The starting design is an 84-residue minibinder against HisH, a subunit of imidazole glycerol phosphate synthase from Alphaproteobacteria. It rests on the target through a helix, parts of its strands and a loop. All structures and changes in binding described here are computed predictions, not measurements.

Target sequence: MLPGVGAFASAMRALSAVPGMIGTLEASVREKGRPFLGVCVGMQLMAETGEEHGTTRGLGWCKGTVRALAPRPELKVPHMGWNDVRPTAPHPLIAPGEAYFLHSFAYDGSDVLAETDHGGPVAAAIGRDNMVGVQFHPEKSQRYGLALLERFIAWRP

Starting binder: EEFTEDIPVNDDEDREELPFLVAGDEDGEAVPVIITISIEADDDDDDDDRRRYRMRIQVFNDEANPEARRIVRMLARIIRRRAQ

The two are predicted to dock like this:
């Protein structure tokens, strides 16, 4: 990792470097209402800002900020391993279950769809309207991850 | 990189392109990978009784990203299964 550059800022920079990409995402997701699923850092970019070594603007689709998890003597960072996904309300994509987490930053904001527990509530999924992001890794979450992707393919929000 | 899968389906449900964003782990250089899925009608097939749709998965910013490949394979499996 280069000094002074975090994953959020690096991902936003890489996305911005693709000509017309952010504009295409805005047109498809925000204007046409096409379904969107962000995974791990892809979820985090949905926030308004990311706070790492400084502040970087994200896509701004969900109200909130991505911040580092605060380690405690009994609370390791990164949050790594299998943990619960507990929806805050019924949602077509986000079911109760267990998924594999590996992250050092988390969403802090109002658009939470599901929580996990890692020294208190941590956002496991965020979203609104046609947009969903998950902090966990569906590709590492066995049946739970496969089922999520199945629901996403079928989702017509 | 582009993957094309032929998916036989029995209905004319139009599948919109499904933009989603996949990025690497926080522990490495996070390079966002954008995967789009489009489903196109294939009116030139030999089977007059059934419409066929072609799934196209398109990956952007792909530099040997095993997470993107894993997700693409999972998506292809899902879409194939739904065509049954």
């Amino acid at each position: 990792m280069l000094p002074g550059v975090g994953a959020f800022a690096s991902a936003m920079r890489a996305l911005s470097a693709v000509p017309g990409m952010i504009g295409t995402l805005e047109a498809s997701v925000r204007e046409k209402g096409r379904p969107f699923l962000g995974v791990c850092v892809g979820m985090q970019l949905m926030a308004e800002t990311g706070e790492e070594h400084g502040t970087t603007r994200g896509l701004g689709w969900c109200k909130g900020t991505v911040r580092a998890l605060a380690p405690r003597p009994e609370l390791k960072v990164p949050h790594m391993g299998w943990n619960d996904v507990r929806p805050t309300a019924p949602h077509p994509l986000i079911a109760p279950g267990e998924a594999y987490f590996l992250h050092s930053f988390a969403y802090d904001g109002s658009d939470v769809l599901a929580e996990t527990d890692h020294g208190g509530p941590v956002a496991a999924a965020i979203g609104r309207d046609n947009m969903v992001g998950v902090q966990f890794h569906p590709e590492k979450s066995q049946r739970y991850g496969l089922a999520l992707l199945e629901r996403f393919i079928a989702w017509r929000p | 990189e582009e993957f094309t899968e032929d998916i036989p389906v029995n209905d004319d449900e139009d599948r919109e392109e499904l933009p989603f964003l996949v990025a690497g782990d926080e522990d490495g250089e996070a390079v966002p990978v954008i995967i789009t899925i489009s489903i196109e009608a294939d009116d030139d097939d030999d089977d007059d009784d059934r419409r066929r749709y072609r799934m196209r998965i398109q990956v952007f910013n792909d530099e040997a990203n095993p997470e993107a490949r894993r997700i693409v394979r999972m998506l292809a499996r899902i879409i194939r299964r739904r065509a049954q």

The binder's helix lays Met74, Leu75 and Ile78 against a largely nonpolar target surface formed by Leu146, Leu149 and Ile153, while its Arg81 pairs with target Glu150. Elsewhere, binder Pro32, Ile34 and Phe60 cover the region around target Leu15 and Met21, and binder Glu26 hydrogen-bonds to target Gln44 and the backbone of Ser104 and Phe105.

Every replacement is made in the binder. Each variant is compared with the parent sequence, the best design up to that point, which stays unchanged unless a variant is said to succeed it.

The first variant changes phenylalanine 60 to leucine and isoleucine 78 to lysine. Strand residue Phe60 touches target Met21, and Ile78 lies against target Leu146, Leu149, Glu150 and Ile153. Taken together, the replacements appear to strongly disfavor predicted binding. No reliable pose emerges. Burying a charge among nonpolar side chains is a plausible cause, though the smaller residue at 60 may contribute.

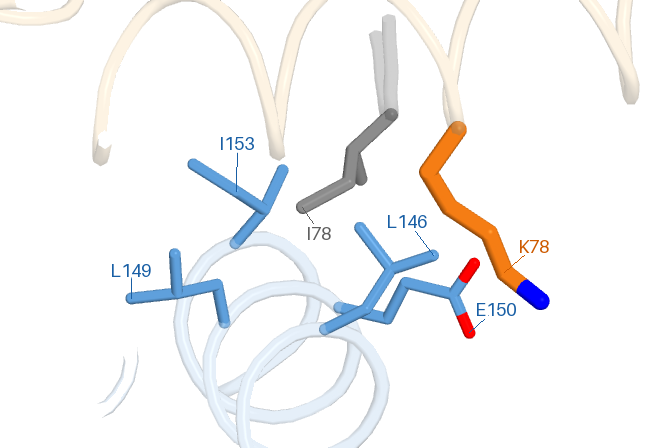
Isoleucine 78 to lysine, laid onto the parent's pose near target Leu146, Leu149, Glu150 and Ile153, with the old side chain gray, the new one orange and target residues blue. Only one of the repeated predictions is pictured each time, with dashes for its possible hydrogen bonds; the text counts only contacts that most of the models share.

Next come isoleucine 71 to leucine, at a helix position touching target Glu139, and isoleucine 78 to valine, on the Leu146–Ile153 patch. The binder is predicted to perform like the parent sequence. Leu71 still meets Glu139, and Val78 gives up only Leu146, suggesting that a slightly smaller nonpolar residue is tolerated.

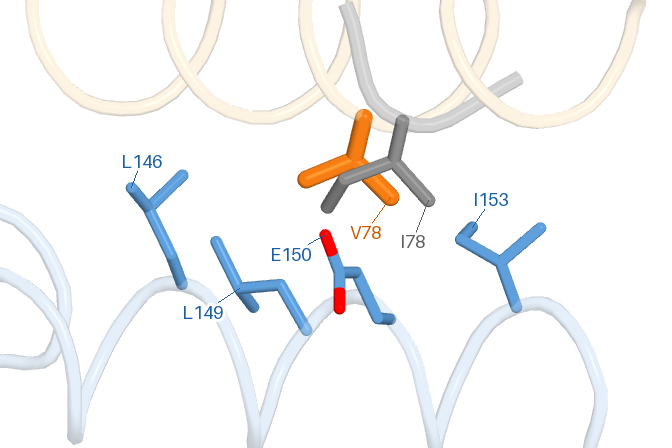
Isoleucine 78 to valine, with target Leu146, Leu149, Glu150 and Ile153.

Loop residue Glu13 has no consistent contact with the target. When it comes to glutamate 13 to phenylalanine, predicted binding gets better, and this variant becomes the parent sequence. Phe13 only grazes target Ile153, but binder Asp14 gains a salt bridge to target Arg156 and binder Ile71 reaches target Val39. The benefit may therefore be indirect.

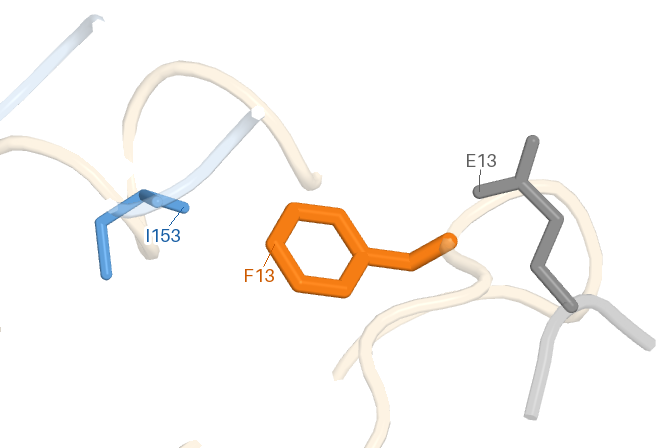
Glutamate 13 to phenylalanine near target Ile153, with the old binder laid onto the new pose.

Another variant combines arginine 15 to asparagine with proline 19 to isoleucine, both in the first strand. Arg15 now has no lasting contact, while Pro19 sits against target Val29, Arg34 and Pro35. Modelled affinity holds steady. Asn15 brushes target Arg34, and Ile19 touches target Phe36 and forms backbone hydrogen bonds with Pro35 and Leu37. Unlike proline, isoleucine has an amide hydrogen to donate, but the pairing brings no clear gain.

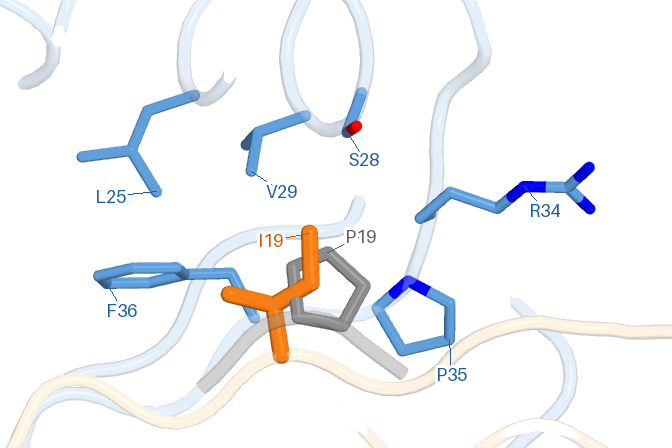
Proline 19 to isoleucine, with target Val29, Arg34, Pro35 and Phe36.

Aspartate 14 to tyrosine alters the loop residue paired with target Arg156, and isoleucine 78 to asparagine alters the contact with target Leu146, Leu149 and Glu150. The pair appears to weigh heavily against computed binding, and no dependable pose results. The preceding variant loses the Asp14 salt bridge without harm, so a polar amide on the nonpolar patch is the likelier culprit.

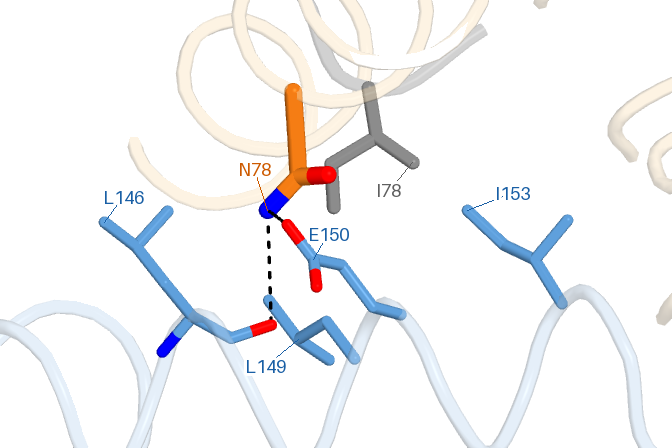
Isoleucine 78 to asparagine, with target Leu146, Leu149, Glu150 and Ile153.

The next pair is glutamate 29 to tyrosine, in a loop that skims target Met1, and leucine 75 to tyrosine, where the helix meets target Leu149 and Ile153. The binder is predicted to underperform the parent sequence by a wide margin. Tyr29 remains peripheral, while Tyr75 trades Leu149 for target Phe152. Its bulky ring may unsettle the helix packing, although neither replacement is tested alone.

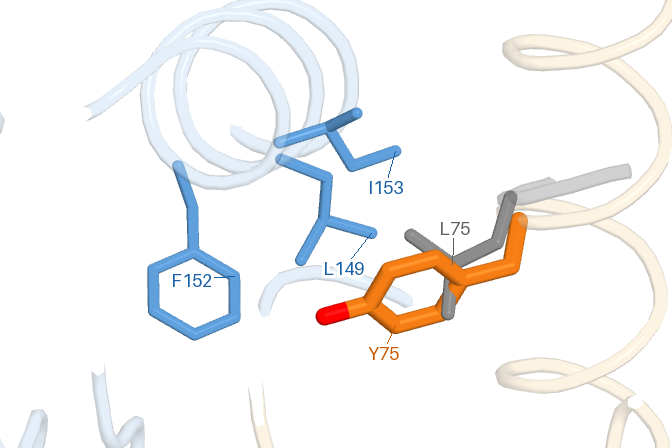
Leucine 75 to tyrosine, with target Leu149, Phe152 and Ile153.

Loop residue Pro32 nestles against target Ala11, Ala14 and Leu15. With proline 32 to methionine, predicted binding gets worse. Met32 loses Ala11, and binder Glu26 loses its hydrogen bonds to target Gln44 and Phe105. The compact, rigid proline probably helps hold this loop in place.

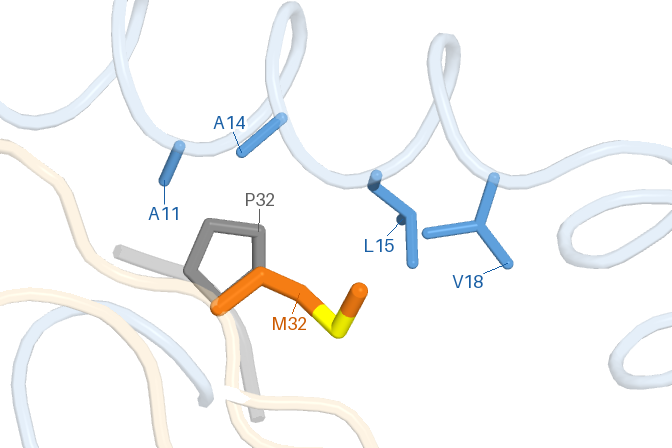
Proline 32 to methionine, with target Ala11, Ala14, Leu15 and Val18.

The binder is then modified by proline 19 to isoleucine alone, at the strand position touching target Val29, Arg34 and Pro35. Its expected affinity is about unchanged. The backbone bonds to target Pro35 and Leu37 and the Phe36 contact reappear, perhaps just offsetting the packing that proline provides.

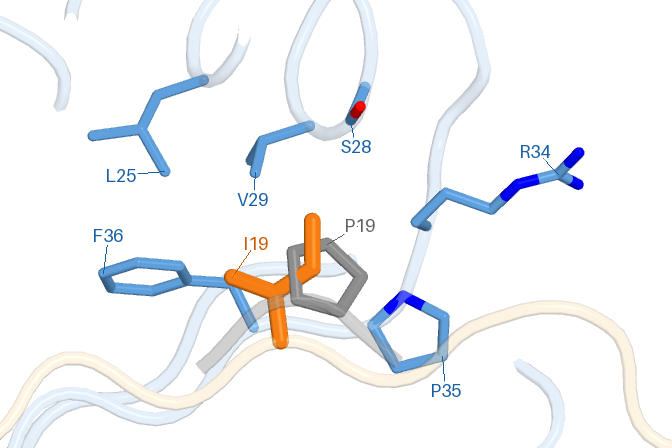
Proline 19 to isoleucine, with target Val29, Arg34, Pro35 and Phe36.

Arginine 15 to glutamine changes a residue with no settled partner, and phenylalanine 20 to isoleucine changes a strand residue lying on target Leu37 and Phe152. Together they appear neutral for predicted binding. Gln15 also finds no partner, and Ile20 reaches the same two residues only lightly, so the aromatic ring seems dispensable.

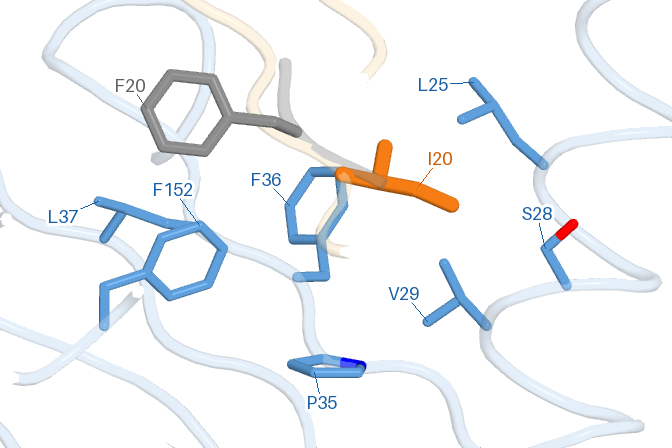
Phenylalanine 20 to isoleucine, with target Phe36, Leu37 and Phe152.

Phenylalanine 20 to isoleucine, beside target Leu37 and Phe152, is next paired with aspartate 25 to proline, in a loop that grazes target Ala7, Val41 and His137. This binder is predicted to outperform the parent sequence and succeeds it. Ile20 now packs against both partners, Pro25 just brushes Ala7, and binder Pro19 gains a backbone bond to target Leu37. Given the preceding result, a stiffer loop or the removal of a charge at 25 may be what helps, possibly in concert with Ile20.

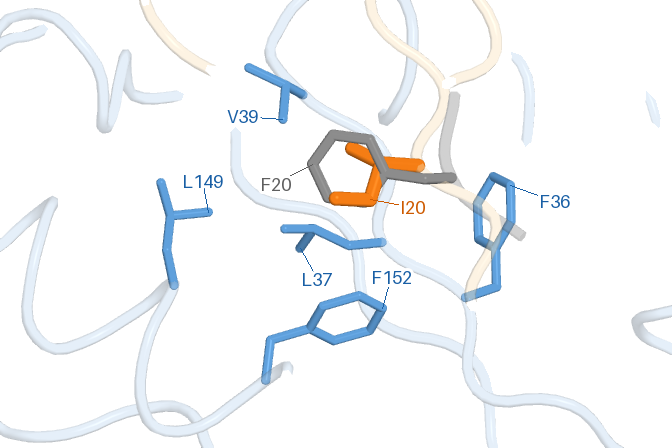
Phenylalanine 20 to isoleucine, with target Leu37, Val39, Leu149 and Phe152.

Binder Phe60 now covers target Val18 and Met21. With phenylalanine 60 to tryptophan, modelled binding stays where it was. Trp60 keeps Met21 but loses Val18, so the larger ring seems to fit without adding useful packing.

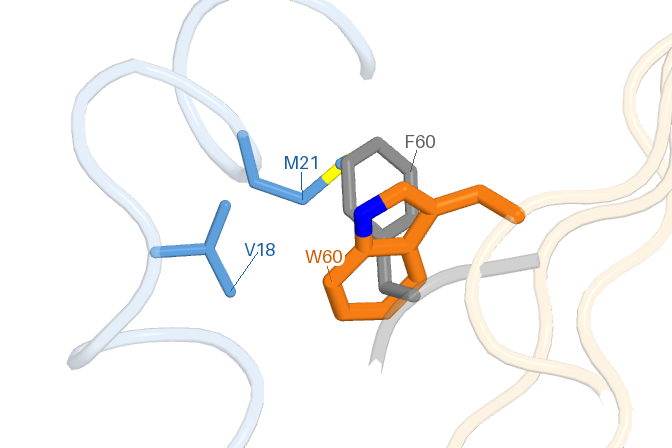
Phenylalanine 60 to tryptophan, with target Val18 and Met21.

Arginine 70 to histidine modifies a helix residue that leans on target Glu139, near the like-charged Lys140. Predicted affinity holds steady. His70 keeps the Glu139 contact and hydrogen-bonds to its backbone, suggesting that a full positive charge is unnecessary here.

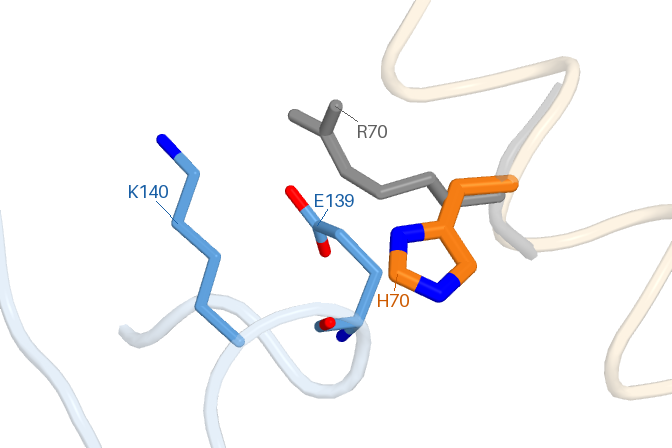
Arginine 70 to histidine, with target Glu139 and Lys140.

Glutamate 16 to arginine reverses the charge of a strand residue salt-bridged to target Arg156, and alanine 30 to proline alters a loop contact with target Ala7 and Ala11. The combination appears to favor predicted binding and becomes the parent sequence. Despite the like charge nearby, Arg16 packs along Arg156 and hydrogen-bonds to the backbone of target Ile153 and Trp155. Pro30 settles against target Ser10 and Ala11. Arginine suits the exposed carbonyls at a helix end, and proline may steady the loop, but their contributions cannot be separated.

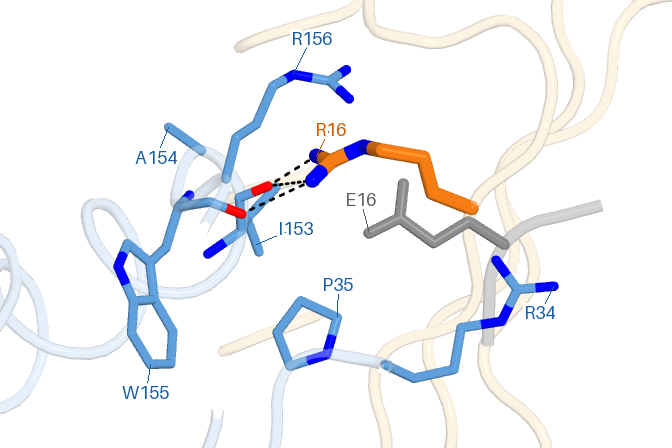
Glutamate 16 to arginine, with target Ile153, Ala154, Trp155 and Arg156.

Isoleucine 20 to leucine, against target Leu37 and Phe152, comes with arginine 82 to lysine, at a helix position just reaching target Glu150 and Ile153. The binder is predicted to fall far short of the parent sequence. Leu20 keeps both partners and Lys82 still grazes Glu150. Some packing is lost elsewhere, but the contacts do not explain so large a drop.

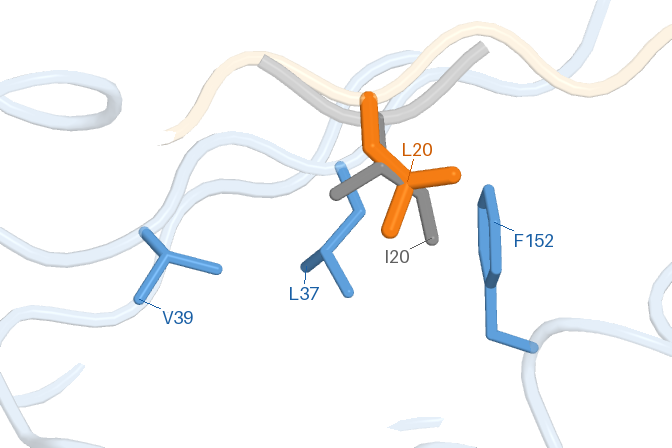
Isoleucine 20 to leucine, with target Leu37, Val39 and Phe152.

Binder Pro32 now touches target Ala14, Leu15 and Met21. When proline 32 to methionine is made in this background, computed binding gets worse. Met32 shifts to target Met21 and Leu25, and binder Pro30 leaves target Ser10. Both tests suggest that proline helps position the loop.

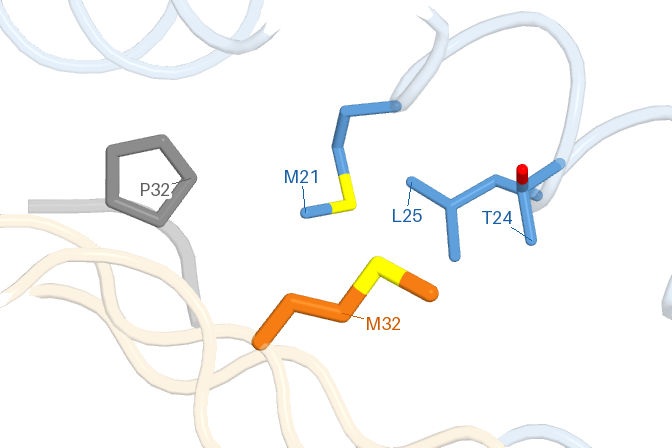
Proline 32 to methionine near target Met21, Thr24 and Leu25, with the old binder laid onto the new pose.

A further variant changes leucine 21 to alanine and isoleucine 78 to tryptophan. Strand residue Leu21 packs against target Leu25, Phe36 and Gly42 and pairs through its backbone with Leu37 and Val39, while Ile78 occupies the Leu146–Ile153 patch. Predicted affinity falls sharply, with no credible pose. Alanine may leave a cavity, tryptophan may crowd the helix, or both.

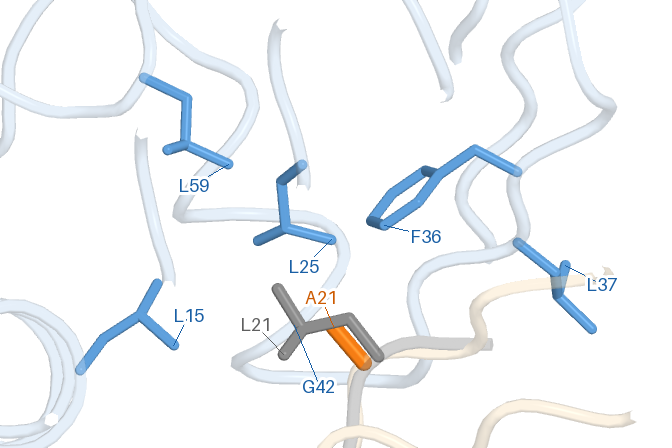
Leucine 21 to alanine, with target Leu25, Phe36, Leu37 and Gly42.

The best design overall carries glutamate 13 to phenylalanine, glutamate 16 to arginine, phenylalanine 20 to isoleucine, aspartate 25 to proline and alanine 30 to proline. It is predicted to bind far better than the starting design, with a confidently modelled interface.

Final binder: EEFTEDIPVNDDFDRRELPILVAGPEDGEPVPVIITISIEADDDDDDDDRRRYRMRIQVFNDEANPEARRIVRMLARIIRRRAQ

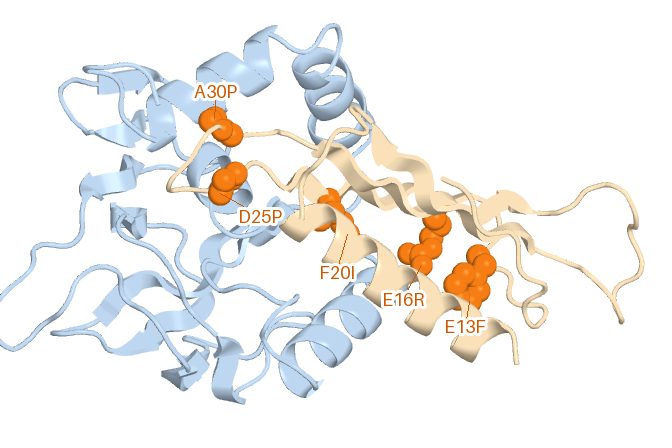
The final complex, with the target pale blue, the binder pale orange and side chains that differ from the start as orange spheres.

For this target, the predictions favor a binder strand that pairs with target Leu37 and Val39, with binder Leu18, Ile20 and Leu21 supplying nonpolar packing and Arg16 reaching the target backbone at Ile153 and Trp155. On the helix, they favor moderate-sized nonpolar residues at binder positions 74, 75 and 78 against target Leu146, Leu149 and Ile153. They also favor prolines at binder positions 25, 30 and 32, with Glu26 bonding to the backbone of target Ser104 and Phe105, and an aromatic at binder position 60 over target Met21. Binder positions 15, 19 and 70 seem tolerant.

The predictions argue against methionine at binder position 32. On the weaker evidence of paired replacements, they also caution against charged, polar or very bulky residues at 78, tyrosine at 75, alanine at 21, and leucine at 20 combined with lysine at 82.